# Mutating a helical minibinder against a MarR family regulator

The target was a MarR family transcriptional regulator from Burkholderiales, a negative regulator of the multidrug operon emrRAB. The sequence used may represent a single domain.

Target sequence: MTQPSRLDRLLAGRPPELANAIAASRMLFRVAHLLEARIDEALAPFGIDMREYLALVLIADHAVEPLRPSDLSTTLDATRTQVTRLLDGLEKKGLAQRLAGSSTDRRSLHLAQTDAARDLLRRAAPGVHAAYQSGWSAVGTDGTGKALRVLKLLHRELSPPESP

The site was largely helical. It included an arginine-rich region (Arg6, Arg9, Arg14, Arg26 and Arg30) interspersed with nonpolar residues such as Leu10 and Phe29, followed by His33 and a more acidic region around Glu36, Asp40 and Asp49. The starting design, a 66-residue minibinder, met this surface with two helices.

Starting sequence: SDEEFYRELIEEIINALRALIRAERALRRAERTGDSQKIYKAEREYRYAKHEFFFSLLELYLHLNQ

In silico complex, binder last:
């Protein structure tokens, strides 16, 4: 049987609303960190990390309506500088390209993935999927579904309102 | 005991601060390389160490204001 954590002891006797919010928030940061590490570990043999993998998946998913670098900044919650470094690294690895949008708007770049990236994603996907599944295995299918519902609500509540 | 628990809280703050300092130094080293993968990992570790440090301070605050 596990003993109460130090945090559990500090929060005993406080209003449940506050105690749960503090404990849950701390656990979200810790779990996110641990999950990222598991996914990075699965990707290490392919020479990329989780953020690179997610960027490549997003670029692949938008082959018909290509993404701009700013779209990655929004989706990955990353600064423009972080996205530029990410794309520089992907280009050096031969995995992505930044292409001019049109002859009349050369400042509008769009993102495309290379054949090497498509092959890499195909090869890496099984390990990445297993890393996600192993991280959630102890929670079970029902528990994972409940967690997803709660996380979707929290994400919606904490997200900025959509722009018109 | 209450005194032992207080000592644990202080020790955790010190450990978290040291981890934060190490993470900041690692981020500066990574930035000098220009390697986006190294920078990304160091930024992630720095952000995590910051959260852990500030949370250890919150734990002490909660203990002192029971």
């Amino acid at each position: 049987m596990t003993q109460p954590s130090r945090l559990d002891r500090l929060l005993a006797g406080r209003p449940p609303e506050l105690a749960n919010a503090i404990a849950a928030s701390r656990m979200l940061f810790r779990v996110a960190h641990l999950l990222e590490a598991r996914i990075d570990e699965a990707l290490a043999p392919f020479g990329i990390d989780m953020r690179e993998y997610l960027a490549l998946v997003l670029i692949a998913d938008h082959a018909v309506e290509p993404l701009r670098p700013s779209d990655l900044s929004t989706t990955l919650d990353a600064t423009r500088t972080q996205v530029t470094r990410l794309l520089d690294g992907l280009e050096k690895k031969g995995l992505a390209q930044r292409l001019a949008g049109s002859s009349t708007d050369r400042r509008s770049l769009h993102l495309a993935q290379t054949d090497a990236a498509r092959d890499l994603l195909r090869r890496a996907a099984p390990g990445v999927h297993a890393a996600y599944q192993s991280g959630w295995s102890a929670v079970g299918t029902d528990g994972t579904g409940k967690a997803l519902r709660v996380l979707k609500l929290l994400h919606r509540e904490l997200s900025p309102p959509e722009s018109p | 005991s209450d005194e032992e628990f207080y000592r644990e809280l202080i020790e955790e703050i010190i450990n978290a601060l040291r981890a934060l300092i190490r993470a900041e130094r690692a981020l500066r080293r990574a930035e000098r390389t220009g390697d986006s993968q190294k920078i990304y990992k160091a930024e992630r570790e720095y952000r995590y160490a910051k959260h852990e440090f500030f949370f250890s301070l919150l734990e002490l605050y909660l203990h002192l204001n029971q």

All structures and binding effects described here were computed, and none was measured.

## Trial 1: E12W+S36F

The binder's Glu12 formed a salt bridge with target Arg6, and its Ser36 hydrogen-bonded to the backbone of target Arg85. With aromatic residues at both positions, predicted binding was far weaker, and the starting design was retained. The mutant could not be placed reliably on the target, so its contacts were unknown. Lost polar interactions or added bulk at either position could have been responsible.

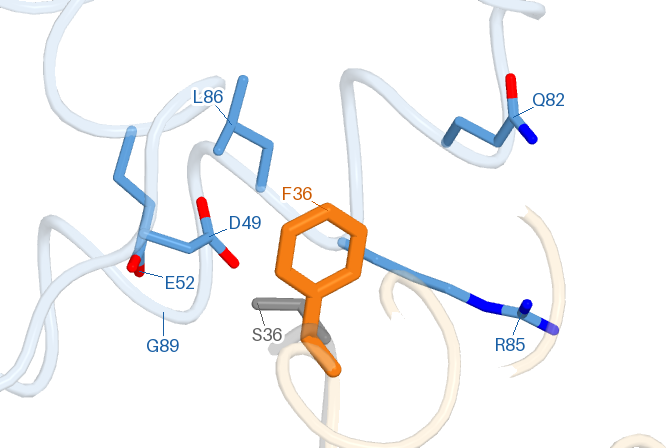
S36F near target Gln82, Arg85 and Leu86, with the old side chain in gray, the new one in orange and target residues in blue. Each close-up shows one of several predicted models, with close polar atoms joined by dashes; some don't hold up in repeat predictions, and the text doesn't count them.

## Trial 2: F5E+Y40Q

In the binder, Phe5 rested against target Arg6, Arg9 and Leu10, and Tyr40 against target Asp49 and Arg51. The double mutant was expected to be a weaker binder and was dropped. Glu5 formed a salt bridge with Arg6, while Gln40 reached only Asp49. The new charge pairing probably failed to compensate for the surface that the two rings had covered.

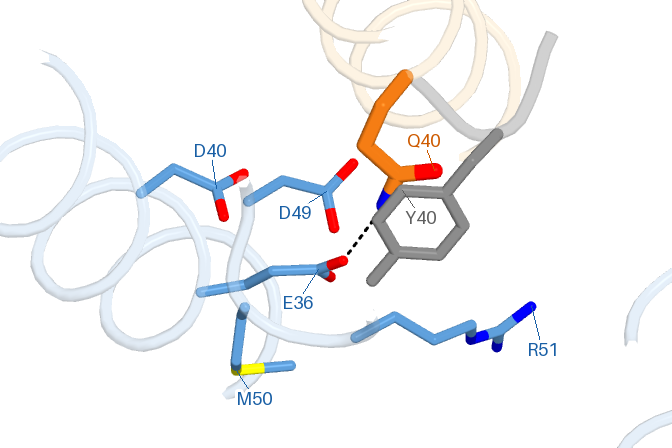
Y40Q beside target Asp49 and Arg51.

## Trial 3: I21L

Ile21, in the binder's first helix, had no lasting contact with the target. Leucine left predicted binding about the same and was not adopted. It too lacked a target partner, as might be expected of a conservative change away from the interface.

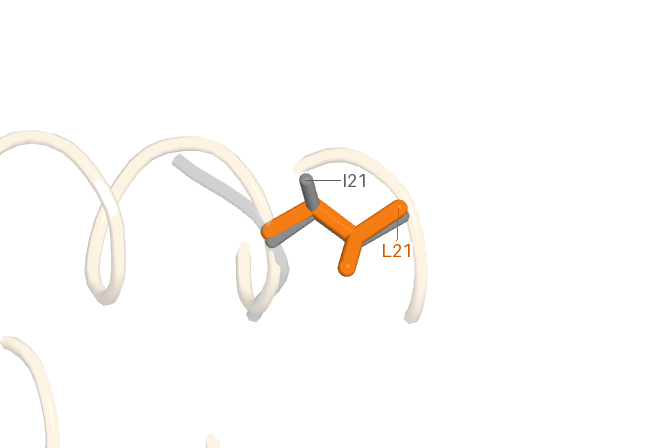
I21L, with no target residue near enough to be shown.

## Trial 4: F5A+E59Q

This trial removed the binder's Phe5 ring from target Arg6, Arg9 and Leu10, and neutralized binder Glu59, which formed salt bridges with target Arg6 and Arg26. Predicted binding hardly changed, and the starting design remained. Ala5 only grazed Arg6, and Gln59 kept its contact with Leu10 but neither bridge. Binder Glu8 now paired with Arg6, perhaps offsetting the losses.

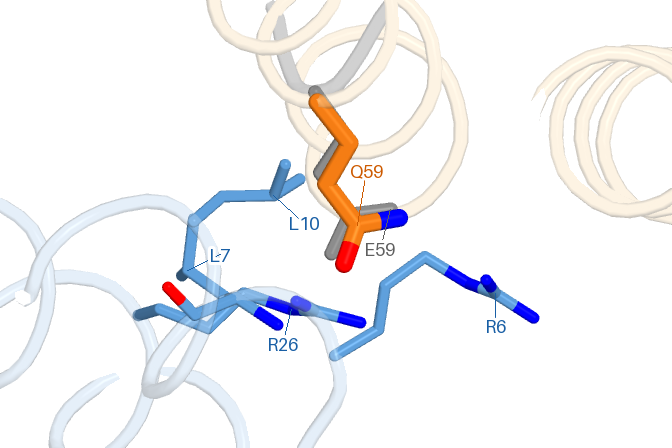
E59Q among target Arg6, Leu7, Leu10 and Arg26.

## Trial 5: E52K+E59L

Binder Glu52 paired with target Arg26 and Arg30, and binder Glu59 with target Arg6 and Arg26. Replacing both gave similar predicted binding, and neither mutation was kept. Lys52 found no stable partner, whereas Leu59 lay against target Leu7 and Leu10. Added nonpolar contact may have balanced the missing salt bridges.

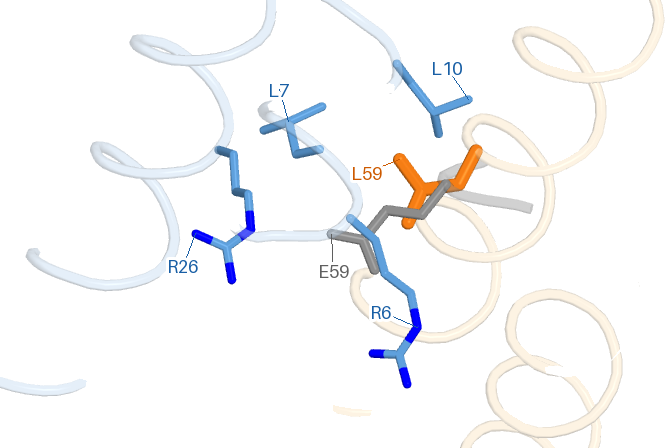
E59L with target Arg6, Leu7, Leu10 and Arg26.

## Trial 6: Y48H

The binder's Tyr48 lay across target Arg30 and His33. With histidine there, predicted binding was stronger, and this became the best design so far. His48 touched only His33, while binder Arg44 gained a hydrogen bond to the backbone of target Glu36. The smaller ring may have let the helix settle more favorably, although the contacts did not clearly explain the gain.

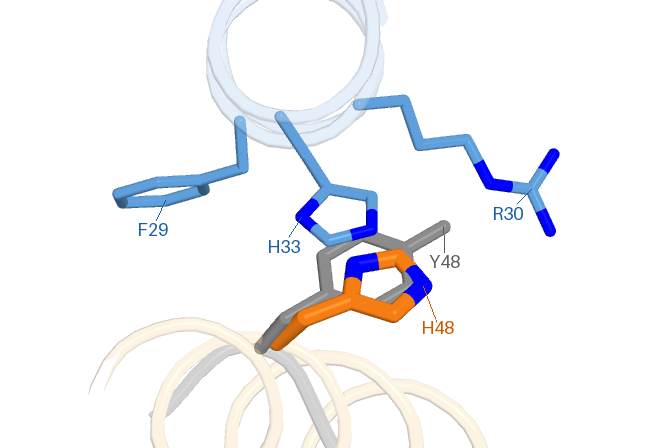
Y48H next to target Phe29, Arg30 and His33.

## Trial 7: Y40W+H51I

Binder Tyr40 contacted target Asp49 and Arg51, and binder His51 leaned on target Phe29. The variant was expected to be a stronger binder, so both mutations were carried forward alongside Y48H. Trp40 kept the tyrosine's partners, extended to target Glu36 and Met50, and hydrogen-bonded to target Asp40. Ile51 stayed against Phe29. An indole offers a broad face and an NH donor, and isoleucine is a suitable nonpolar neighbor for a phenyl ring, so either mutation could have contributed.

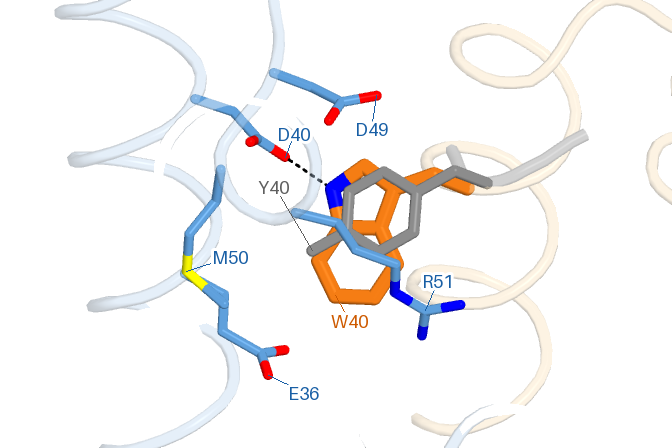
Y40W among target Glu36, Asp40, Asp49, Met50 and Arg51.

## Trial 8: H48T

The binder's recently introduced His48 sat against target His33. Threonine made predicted binding weaker, and histidine was retained. Thr48 still touched His33 and even hydrogen-bonded to it, but binder Gln37 and Glu43 lost their hydrogen bonds to target Gly47 and Gln82, respectively. Since histidine outperformed both tyrosine and threonine, a compact ring may have fitted this position best.

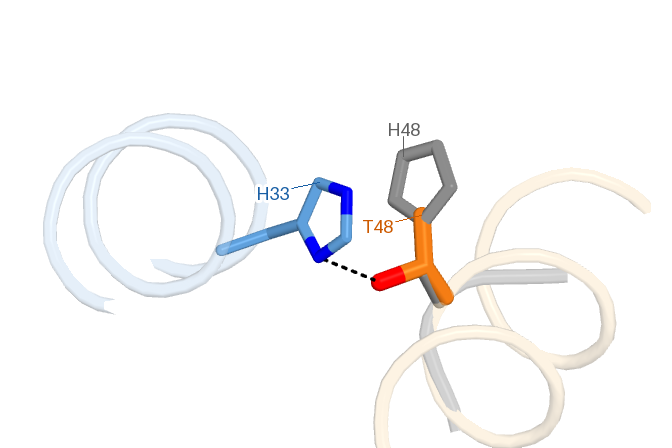
H48T facing target His33.

## Trial 9: F55Q+N65D

Phe55 of the binder covered target Arg26 and Phe29, while its Asn65 shared a backbone hydrogen bond with target Arg14. Predicted binding was weaker after the two mutations, which were discarded. Gln55 hydrogen-bonded to Arg26 but no longer reached Phe29, and Asp65 formed a salt bridge with Arg14. Binder Glu52 also lost its bridge to Arg26. These losses plausibly outweighed the new polar contacts.

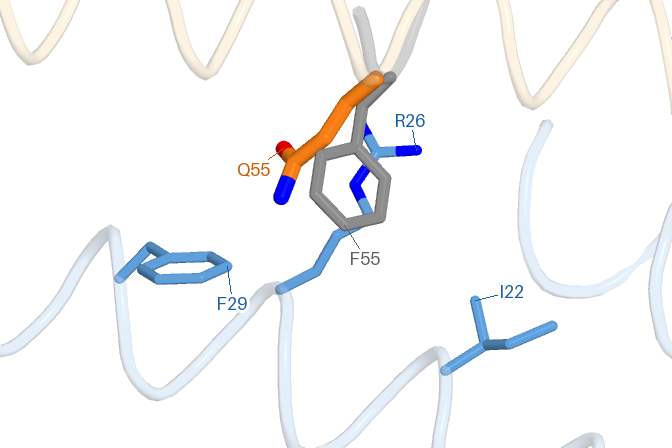
F55Q near target Ile22, Arg26 and Phe29.

## Trial 10: S36L+E45T

At this stage, binder Ser36 touched target Arg85, and binder Glu45 only brushed target His33. The resulting design was expected to be a weaker binder and was set aside. Leu36 still met Arg85, but binder Ile39 no longer did, and Thr45 had no persistent partner. The larger residue at position 36 may have crowded its neighbor away, though a cost from E45T could not be excluded.

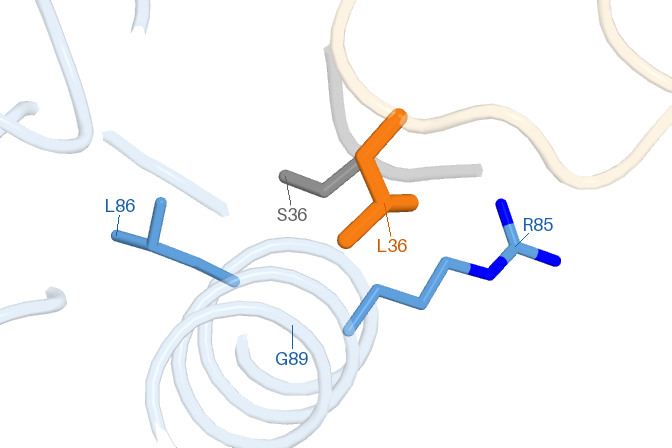
S36L beside target Arg85, Leu86 and Gly89.

## Trial 11: L9H+R44K

The binder's Leu9 lay along target Arg6. Its Arg44 contacted target Glu36 and Ala37 and formed a salt bridge with target Asp40. Mutating both made predicted binding far weaker, leaving the best design so far in place. His9 scarcely reached Arg6, Lys44 kept the bridge but lost Ala37, and binder Trp40 lost Glu36. Preserving the charge was therefore not enough, which suggested that side-chain shape mattered at one or both positions.

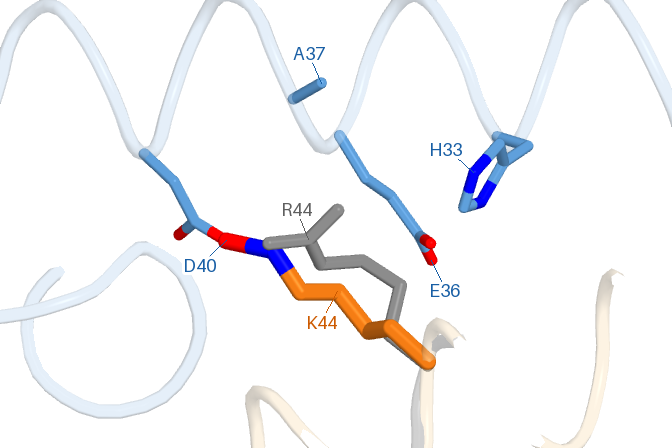
R44K with target His33, Glu36, Ala37 and Asp40.

## Trial 12: F5Y+R47V

Binder Phe5 touched target Arg6 and Leu10, and binder Arg47 formed a salt bridge with target Glu36. This variant was expected to be a much weaker binder and was not pursued. Tyr5 kept its predecessor's contacts and added a hydrogen bond to the Arg6 backbone. Val47, however, had no regular partner, and binder Trp40 lost target Glu36, Asp40 and Met50. Arg47 may have helped hold the tryptophan against the acidic region, although it was never mutated alone.

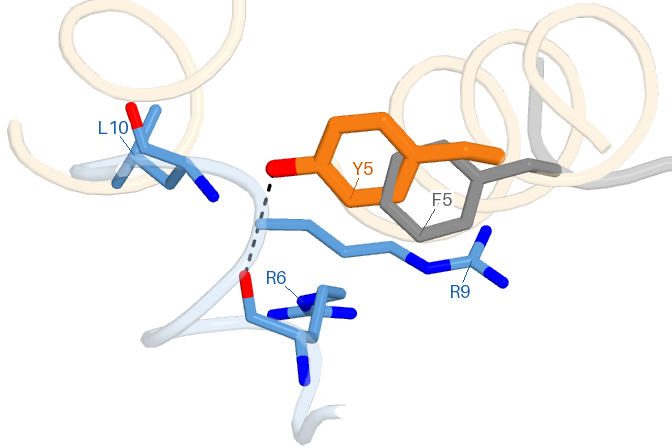
F5Y against target Arg6, Arg9 and Leu10.

## Trial 13: I51E+F55V

The binder's Ile51 and Phe55 both rested on target Phe29, with Phe55 also covering target Arg26. Predicted binding became far weaker, and the pair was rejected. Glu51 stayed on Phe29 and paired with Arg26, which lost its bridge to binder Glu52, while Val55 merely skimmed target Arg26 and Arg30. A charge beside Phe29 and the removal of a large ring probably degraded this nonpolar patch.

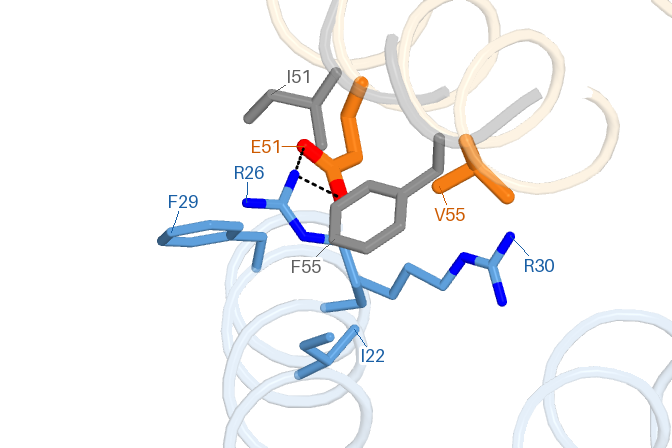
I51E+F55V around target Ile22, Arg26, Phe29 and Arg30.

## Trial 14: F55D+H63S

Here binder Phe55, the partner of target Arg26 and Phe29, was mutated together with binder His63, which lightly touched target Leu10. The outcome was weaker predicted binding, and neither change was kept. Asp55 formed salt bridges with target Arg26 and Arg30 but left Phe29, and Ser63 contacted Leu10. Binder Glu52 again lost Arg26, so the new acid may have competed with an existing one while giving up aromatic contact.

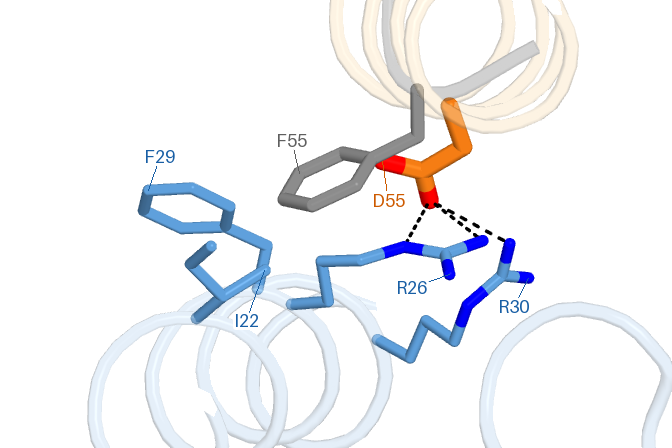
F55D near target Ile22, Arg26, Phe29 and Arg30.

## Trial 15: E52Y

Binder Glu52 bridged target Arg26 and Arg30. With tyrosine in its place, the design was expected to be a far weaker binder, so glutamate stayed. Tyr52 made only marginal contact with Arg26. The lost salt bridges were a likely cause, but lysine had been tolerated here in trial 5. Leu59 or the earlier background may have compensated then, or the bulk of tyrosine may have carried its own penalty.

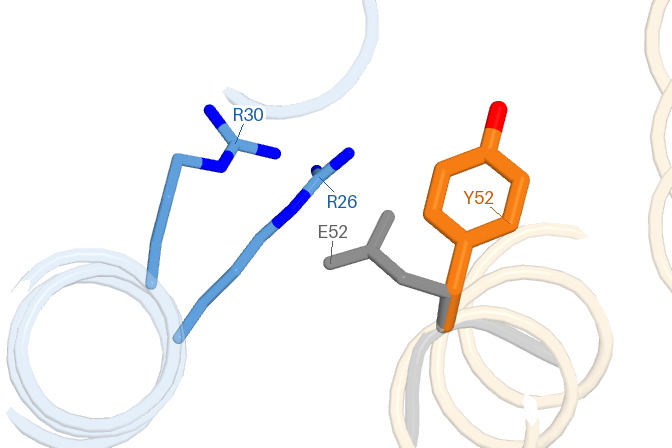
E52Y opposite target Arg26 and Arg30.

## Trial 16: E12N+I51H

The binder's Glu12 formed a salt bridge with target Arg6, and its Ile51, here returned to histidine, touched target Phe29. Predicted binding was essentially unchanged, and the variant was not adopted. Both new residues kept the same partners, although the bridge disappeared. This hinted that Trp40 had supplied more of the gain in trial 7, unless the two present mutations offset each other.

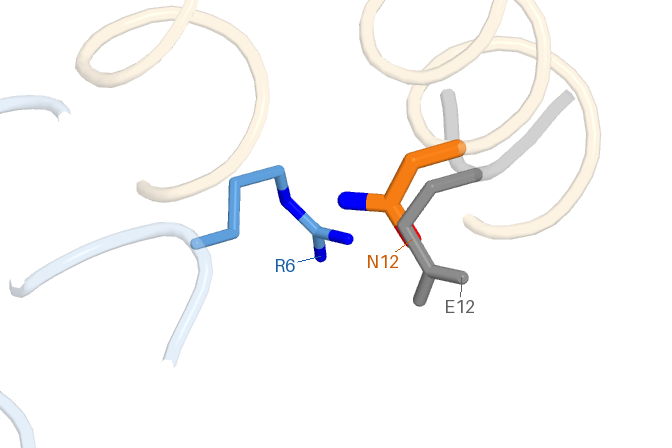
E12N beside target Arg6.

## Trial 17: N65E

Asn65, near the binder's C terminus, made a backbone hydrogen bond with target Arg14. The glutamate variant was expected to bind about equally well and was not carried forward. Glu65 formed a salt bridge with Arg14, an exchange of one polar contact for another that perhaps counted for little at the end of a helix.

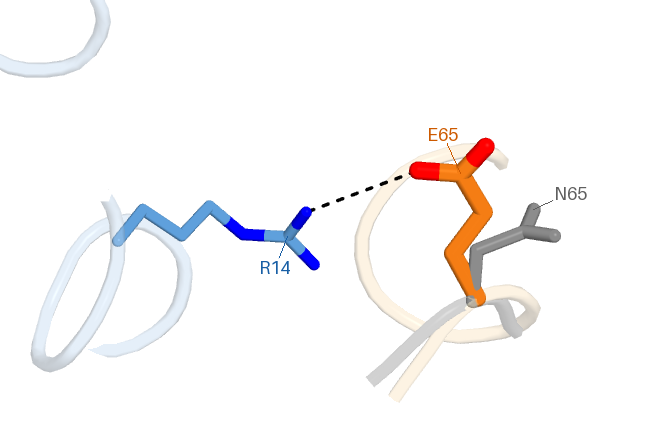
N65E next to target Arg14.

## Trial 18: L9I+E12N

Binder Leu9 and Glu12 both lay against target Arg6, the latter also forming a salt bridge. Predicted binding was stronger with the two mutations, and both were kept. Ile9 maintained the contact, Asn12 hydrogen-bonded to Arg6, and binder Glu8 now pressed against it as well. The arginine may thus have been more snugly held. E12N had brought no net gain in trial 16, which pointed to Ile9 or the combination, but neither mutation was tested alone.

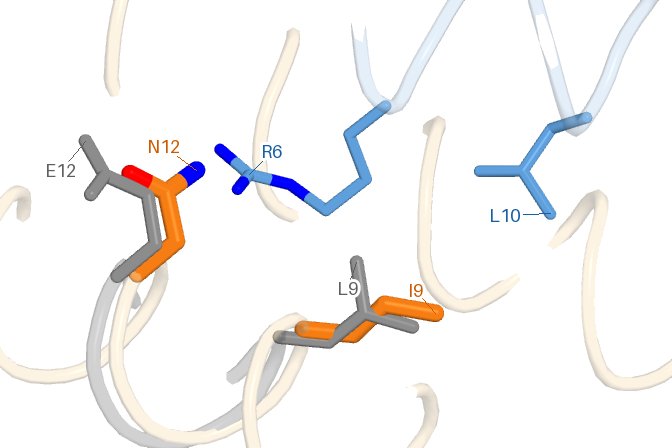
L9I+E12N with target Arg6 and Leu10.

## The final design: L9I+E12N+Y40W+Y48H+H51I

The best design overall came from trial 18. Its predicted binding was far stronger than that of the starting design, and its interface was modelled with confidence.

Final sequence: SDEEFYREIIENIINALRALIRAERALRRAERTGDSQKIWKAEREYRHAKIEFFFSLLELYLHLNQ

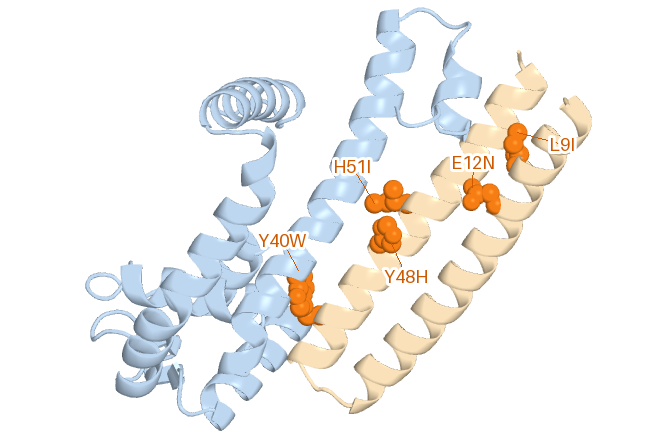
The whole final complex, with the target in pale blue, the binder in pale orange and side chains that differ from the start as orange spheres.

## What the target wanted from a binder

The binder's second helix carried most of the interface. Facing the target's acidic region, the predictions favored a large, hydrogen-bond-donating ring at binder position 40, accompanied by arginines at 44 and 47. They favored histidine at 48 against target His33, isoleucine or histidine at 51 against target Phe29, glutamate at 52 between target Arg26 and Arg30, and phenylalanine at 55 across target Arg26 and Phe29. On the first helix, the preferred design surrounded target Arg6 with nonpolar Phe5 and Ile9, acidic Glu8 and neutral, polar Asn12. Binder positions 21, 59 and 65 appeared more tolerant.

The predictions directly disfavored threonine at binder position 48 and tyrosine at 52. With less certainty, because the mutations came in pairs, they also argued against bulky residues at 36, replacement of Arg44 or Arg47, and small or polar residues at 55. Although the site was rich in arginine, adding acidic residues never strengthened predicted binding. The favored designs combined well-fitting side chains with a few well-placed charges.